Shaping a nanobody against the antitoxin HigA

How can a binder cover a patch of nonpolar side chains without stranding the charged and polar groups around it? That is the problem posed by this site on HigA, a bacterial addiction module antidote protein, where helices and loops set the two kinds of chemistry side by side. All structures and binding outcomes here come from prediction, and none is measured.

The target sequence is: MPTRAKRTAPSRRQPTHPGAILRQDVLPALALSVTHAARDLRVTRQTLHRLLSESTSVTPDMAVRLGKFCGNGPELWMRMQAAYDLWKAERALQDQVRAIPNRARRRPRLLPGGLRGDKPTRRGVRAEAP

The starting nanobody is: EVQVVESGGGLVQPGGSLRLSCAASGFTYSPRLYYIAWYRQAPGNQHERVAIIELSDLTEYPDSVKGRFTISRDNAKNTGYLQMNSLKSEDTAVYYCARRHFLRGGSDDLDYWGQGTQVTVSS

Computed backbone of the complex, before any changes:
Amino acid sequence: MPTRAKRTAPSRRQPTHPGAILRQDVLPALALSVTHAARDLRVTRQTLHRLLSESTSVTPDMAVRLGKFCGNGPELWMRMQAAYDLWKAERALQDQVRAIPNRARRRPRLLPGGLRGDKPTRRGVRAEAP
Amino acid sequence: EVQVVESGGGLVQPGGSLRLSCAASGFTYSPRLYYIAWYRQAPGNQHERVAIIELSDLTEYPDSVKGRFTISRDNAKNTGYLQMNSLKSEDTAVYYCARRHFLRGGSDDLDYWGQGTQVTVSS
Repeated sequence: MPTRAKRTAPSRRQPTHPGAILRQDVLPALALSVTHAARDLRVTRQTLHRLLSESTSVTPDMAVRLGKFCGNGPELWMRMQAAYDLWKAERALQDQVRAIPNRARRRPRLLPGGLRGDKPTRRGVRAEAP
Repeated sequence: EVQVVESGGGLVQPGGSLRLSCAASGFTYSPRLYYIAWYRQAPGNQHERVAIIELSDLTEYPDSVKGRFTISRDNAKNTGYLQMNSLKSEDTAVYYCARRHFLRGGSDDLDYWGQGTQVTVSS
């Protein structure tokens, strides 16, 4: 039973790629072929196929088109893509990220020879954490 | 027409837990296209969204409940859930489940709400 919020632990599930939502949910609900959807979105069928196959990202350009097409705005589409991309990057960089210090936290004492020696601070500033 | 029924509320002591349920039926389109959000309202206050789960399974929580509340869904049962842990007196409110269609611009883009379920956190 957790007693504190976990700020850095993401969901263990991979977020759904926005192309999969479009392929599995949106186009079937609208009863539209890829050809008709591409026409409505003013993109080529090839461009739309790449998104539906999840082989390309939702760009800001595509997010604007999809936001109008679905009536739900471009920000939603960008947020879905960012979540997917971030999950992949965090998984791919897991070992490297473990080695990156959190400079906003209290520093451990330096080891002999010029390492750790500071006392913990009572305040941290985290204005632009990555 | 979409119908929503909340359940699982009750009286609980501070520090306790409750699990709310949000059963829904009457979907015009695939149930997967309706996102789920939980709102609460204490007397004299406006509705506050306390959790949302999007079609991508991305979740969001305000700071007031982050780490204590968890939204989830079971698409096979057309049911959403709100697990509420470490409850505080300020969590006392009527809790509403809202469903909205992912595609907006038609009659099905309205928010559908149930009657709500009372949660009371009291010594």

Numbering runs sequentially along each chain, with no antibody scheme. The binder meets the target through three loops, CDR1, CDR2 and CDR3. Each variant is made from the baseline, the best design so far, and compared with it.

1. Is this binder improved by S to N at position 56 and D to G at position 57, both in CDR2? It appears so; predicted binding improves. N56 keeps serine's backbone hydrogen bond with target T16 and its contact with M80, and adds packing against P15 and T16. D57 only grazes target T16, and glycine makes no lasting contact. The binder also shifts, bringing its Y29 against target A29. Either replacement could be responsible, and both are carried forward.

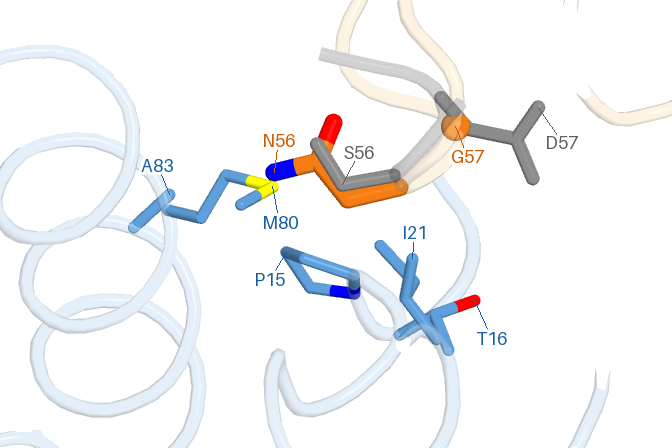
S to N at position 56 and D to G at position 57 near target P15, T16 and M80, with old side chains gray, new ones orange and target residues blue. Here and below, any dashes link polar atoms that lie close in one sampled model; the text goes by what most predictions agree on, which may be fewer bonds.

2. What is the expected outcome of E to Q at position 54 in CDR2 and L to M at position 103 in CDR3? Probably much weaker binding. In the baseline, E54 forms a salt bridge with target R79, and L103 rests against target V26, L30 and C70. Glutamine lacks the charge and methionine is more flexible, so either might hurt, but the variant cannot be placed reliably on the target.

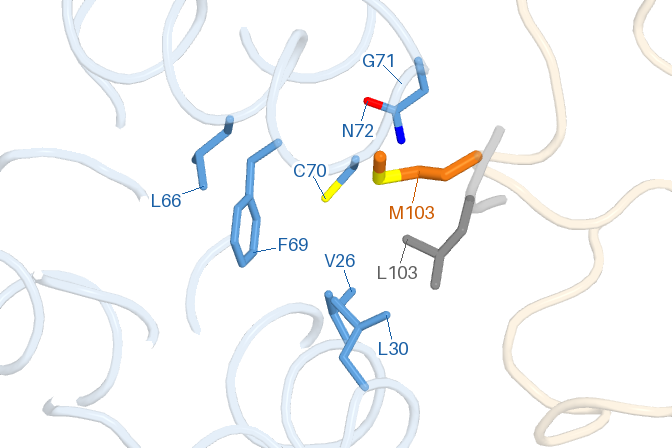
L to M at position 103, overlaid on the earlier pose beside target V26, L30 and C70.

3. Would a variant with L to V at position 58 be preferred over the baseline? Yes, it is predicted to bind better. This CDR2 side chain trades contacts with target R12 and A83 for one with P15, while binder Y29 leaves target A29. The shorter valine may fit more comfortably against the proline ring. V58 joins the baseline.

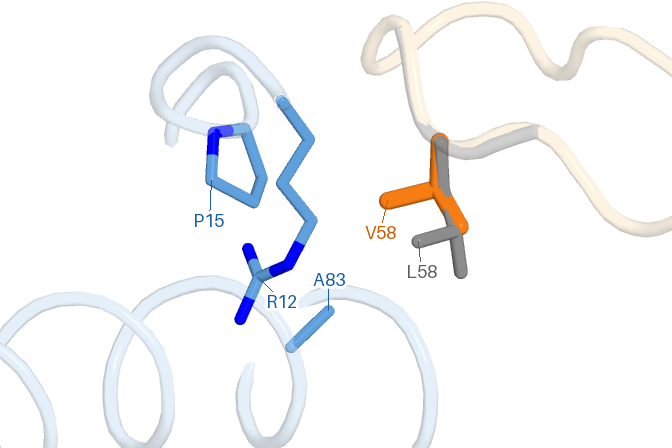
L to V at position 58, with target R12, P15 and A83.

4. Is the binder improved by G to R at position 57 and F to Y at position 102? It appears not; predicted binding worsens sharply. G57 only brushes target R13, but F102 in CDR3 nestles among target I21, V26, L76, W77 and M80. A hydroxyl may be unwelcome in that nonpolar pocket, or CDR2 may need glycine's flexibility. Without a trustworthy pose, the cause stays open.

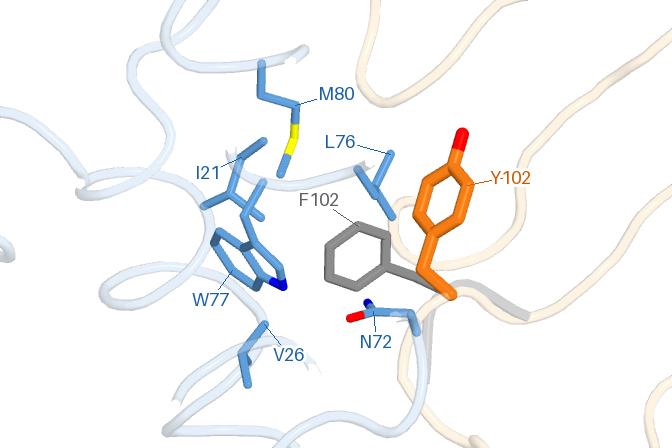
F to Y at position 102, overlaid on the earlier pose among target I21, V26, L76, W77 and M80.

5. What is expected from N to L at position 56? Probably greatly diminished binding. N56 lies against target T16 and M80 and bonds to the T16 backbone, whereas the leucine variant finds no dependable placement. The two side chains are similar in size, which suggests that polarity or backbone preference matters here.

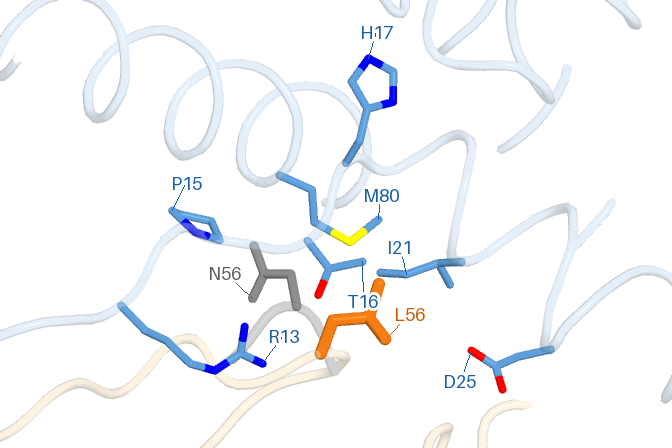
N to L at position 56, overlaid on the earlier pose near target P15, T16 and M80.

6. Would Y to A at position 35, H to R at position 101 and G to P at position 105 together be preferred over the baseline? Yes, modelled binding is better. Positions 35 in CDR1 and 101 in CDR3 make no consistent target contact before or after. P105 gains a contact with target N72, and binder Y29 returns to target A29. Proline may also steady CDR3, but its share cannot be isolated. All three replacements are kept.

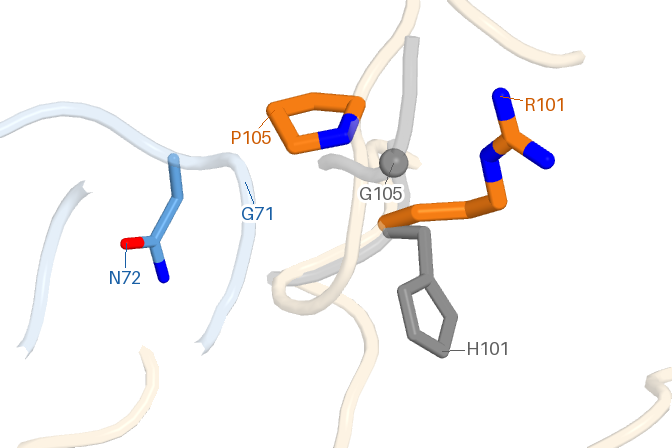
G to P at position 105 and H to R at position 101, with target G71 and N72 and the old binder overlaid on the new pose.

7. Is the binder improved by L to H at position 33 and L to I at position 103? It appears not; computed binding is far worse. In CDR1, H33 retains leucine's packing against target D25 and adds a hydrogen bond to it. I103 holds target V26 and L30 but loses C70, while binder R104 gains a contact with target N72. An extra hydrogen bond need not repay the cost of taking polar groups out of water.

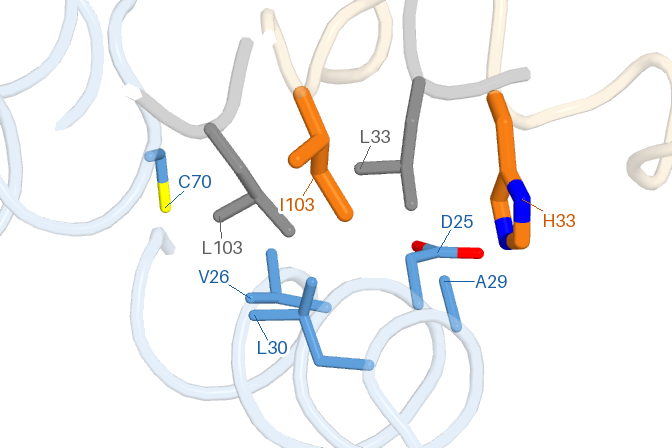
L to I at position 103 and L to H at position 33, with target D25, V26, L30 and C70.

8. What is the expected outcome of R to S at position 32 and L to F at position 103? Probably a large loss of binding. R32 in CDR1 forms a salt bridge with target D25 and a hydrogen bond to Q24, and serine keeps neither. F103 adds target A29 to leucine's contacts, and the binder sits differently. The lost charge pair is a plausible cause, though the bulkier ring could also displace the binder.

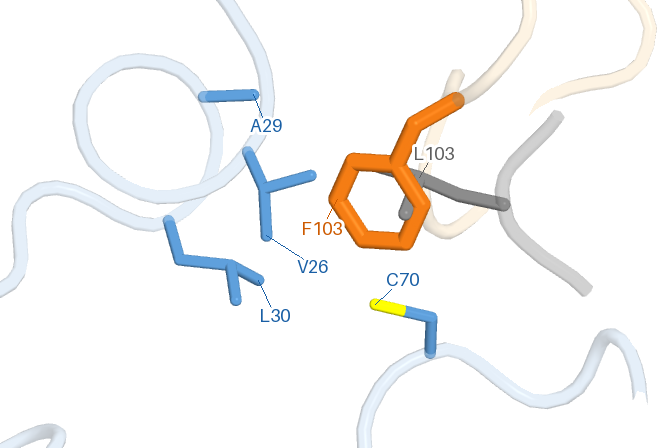
L to F at position 103, with target V26, A29, L30 and C70.

9. Would N to V at position 56 be preferred? No, the baseline is predicted to bind far better. Valine preserves the backbone bond to target T16 and the packing against T16 and M80. Binder V58 loses target P15, while binder R104 gains target N72. These modest differences hardly explain so large a drop, but a second nonpolar replacement has now fared badly here.

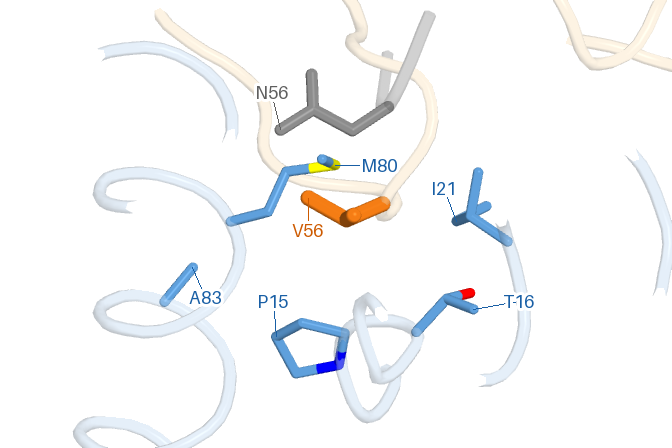
N to V at position 56, with target P15, T16 and M80.

10. Is the binder improved by L to I at position 103 alone? It appears not; predicted binding is about the same, so leucine stays. Isoleucine again keeps target V26 and L30 and gives up C70, and binder R104 again meets target N72. Since this is tolerated, the loss in variant 7 probably stems from H33, alone or in combination with I103.

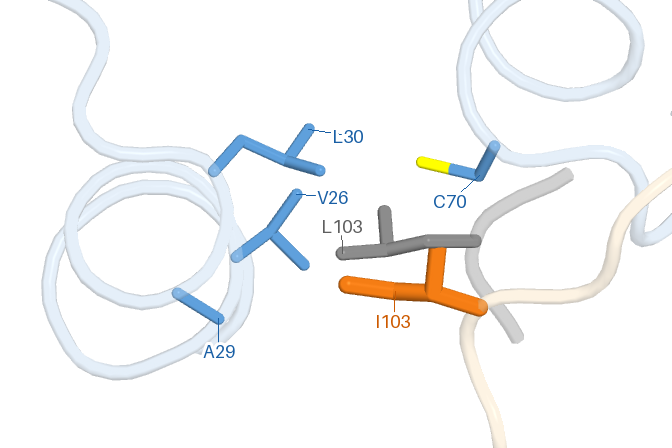
L to I at position 103, with target V26, A29, L30 and C70.

11. What is expected from N to F at position 56 and R to Y at position 104? Probably far poorer binding. Both baseline residues make backbone hydrogen bonds, N56 with target T16 and R104 in CDR3 with target C70. The variant has no reliable pose to inspect. F56 fits the pattern of unfavorable nonpolar residues at that position, although Y104 may contribute.

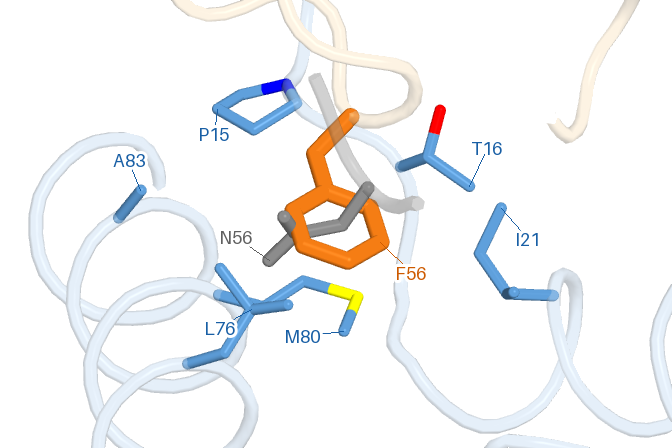
N to F at position 56, overlaid on the earlier pose near target P15, T16 and M80.

12. Would F to I at position 102, L to I at position 103 and P to Y at position 105 be preferred? No, the baseline binds better in the prediction. I102 keeps the backbone hydrogen bond to target N72, but within the pocket it reaches only L76. I103 retains only target L30, and Y105 loses proline's contact with target N72. New contacts from binder L33 to target V26, and from binder R104 to target G71 and N72, do not compensate. An underfilled pocket is a likely cause, though not an isolated one.

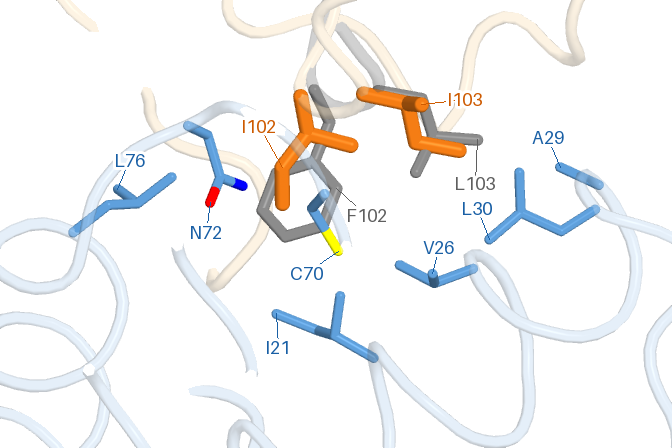
F to I at position 102 and L to I at position 103, near target V26, L30 and L76, with the old binder overlaid on the new pose.

13. Is the binder improved by L to V at position 55? It appears so; modelled binding is stronger. Both side chains rest against target I21, so the contacts do not explain the gain. Perhaps the compact valine suits this part of CDR2 better. V55 is carried forward.

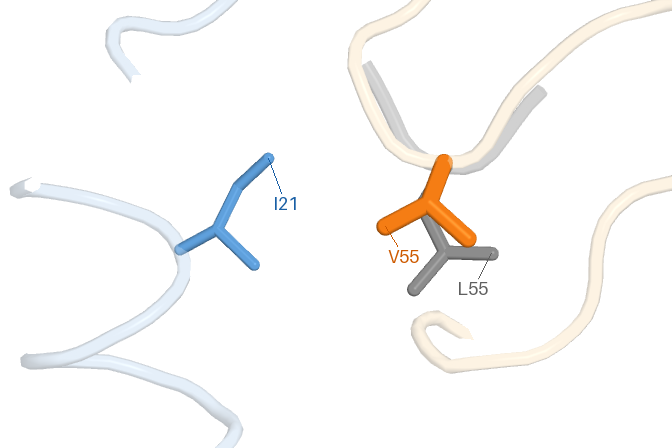
L to V at position 55, beside target I21.

14. What is the expected outcome of R to S at position 104? Probably unchanged binding, so the baseline stands. Serine keeps the backbone hydrogen bond with target C70 but drops the contact with G71. Binder P105 picks up target N72, a contact the current baseline lacks, while binder L103 loses target L30. Position 104 seems to work mainly through its backbone, with little need for a charge.

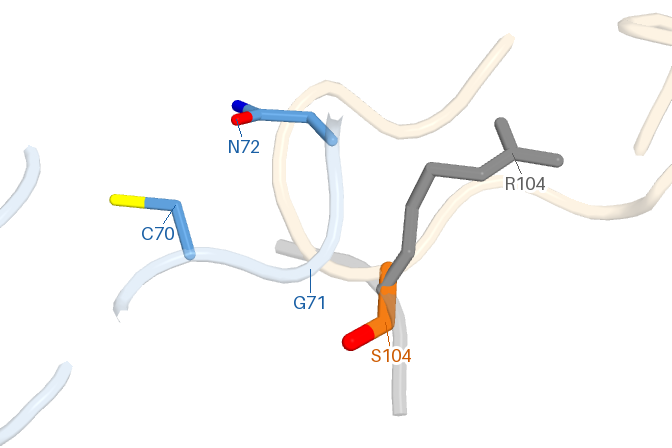
R to S at position 104, with target C70, G71 and N72.

15. Would R to S at position 32 and R to L at position 104 be preferred? No, the baseline is expected to bind much better. S32 loses the salt bridge with target D25, L104 loses the hold on target C70 and G71, and the binder adopts another pose. Both variants carrying S32 move and fare badly, which suggests that R32 helps orient the binder, although it is never replaced alone.

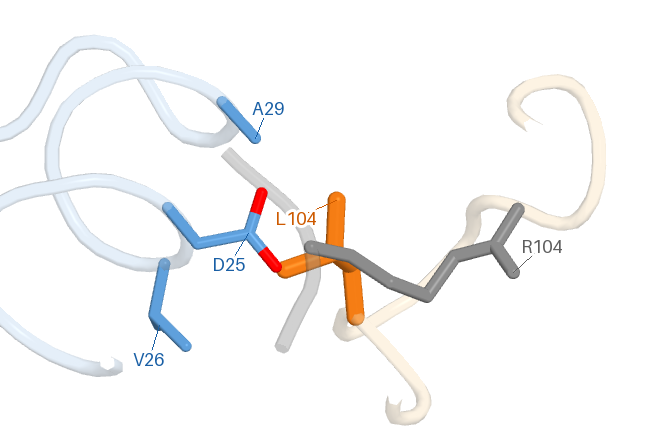
R to L at position 104, with target D25, V26 and A29 and the old binder overlaid on the new pose.

The best design overall is variant 13, which has a confidently modelled interface and is predicted to bind far better than the starting nanobody. It carries the new residues A35, V55, N56, G57, V58, R101 and P105.

Its sequence is: EVQVVESGGGLVQPGGSLRLSCAASGFTYSPRLYAIAWYRQAPGNQHERVAIIEVNGVTEYPDSVKGRFTISRDNAKNTGYLQMNSLKSEDTAVYYCARRRFLRPGSDDLDYWGQGTQVTVSS

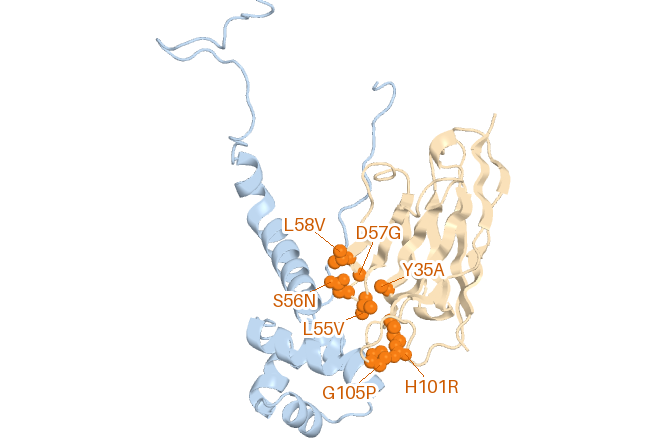
The final complex, with the target pale blue, the binder pale orange and side chains that differ from the start as orange spheres.

What does this target want from a binder? The predictions favor a nonpolar center supplied by CDR3: phenylalanine at position 102 among target I21, V26, L76, W77 and M80, and leucine or isoleucine at position 103 against target V26 and L30. Backbone hydrogen bonds flank it, from binder position 104 to target C70 and from binder position 56 to target T16. Arginine or serine serves at 104, while 56 does best with a small polar residue such as asparagine. Valines are favored at 55 and 58, against target I21 and P15 respectively. In CDR1, the favored arrangement sets R32 and L33 against target D25, with Y29 on target A29.

The predictions argue most clearly against nonpolar side chains at binder position 56. On weaker evidence, drawn from combined replacements, they also discourage removing the charge at 32 or 54, placing histidine at 33, and exchanging F102 for tyrosine or isoleucine.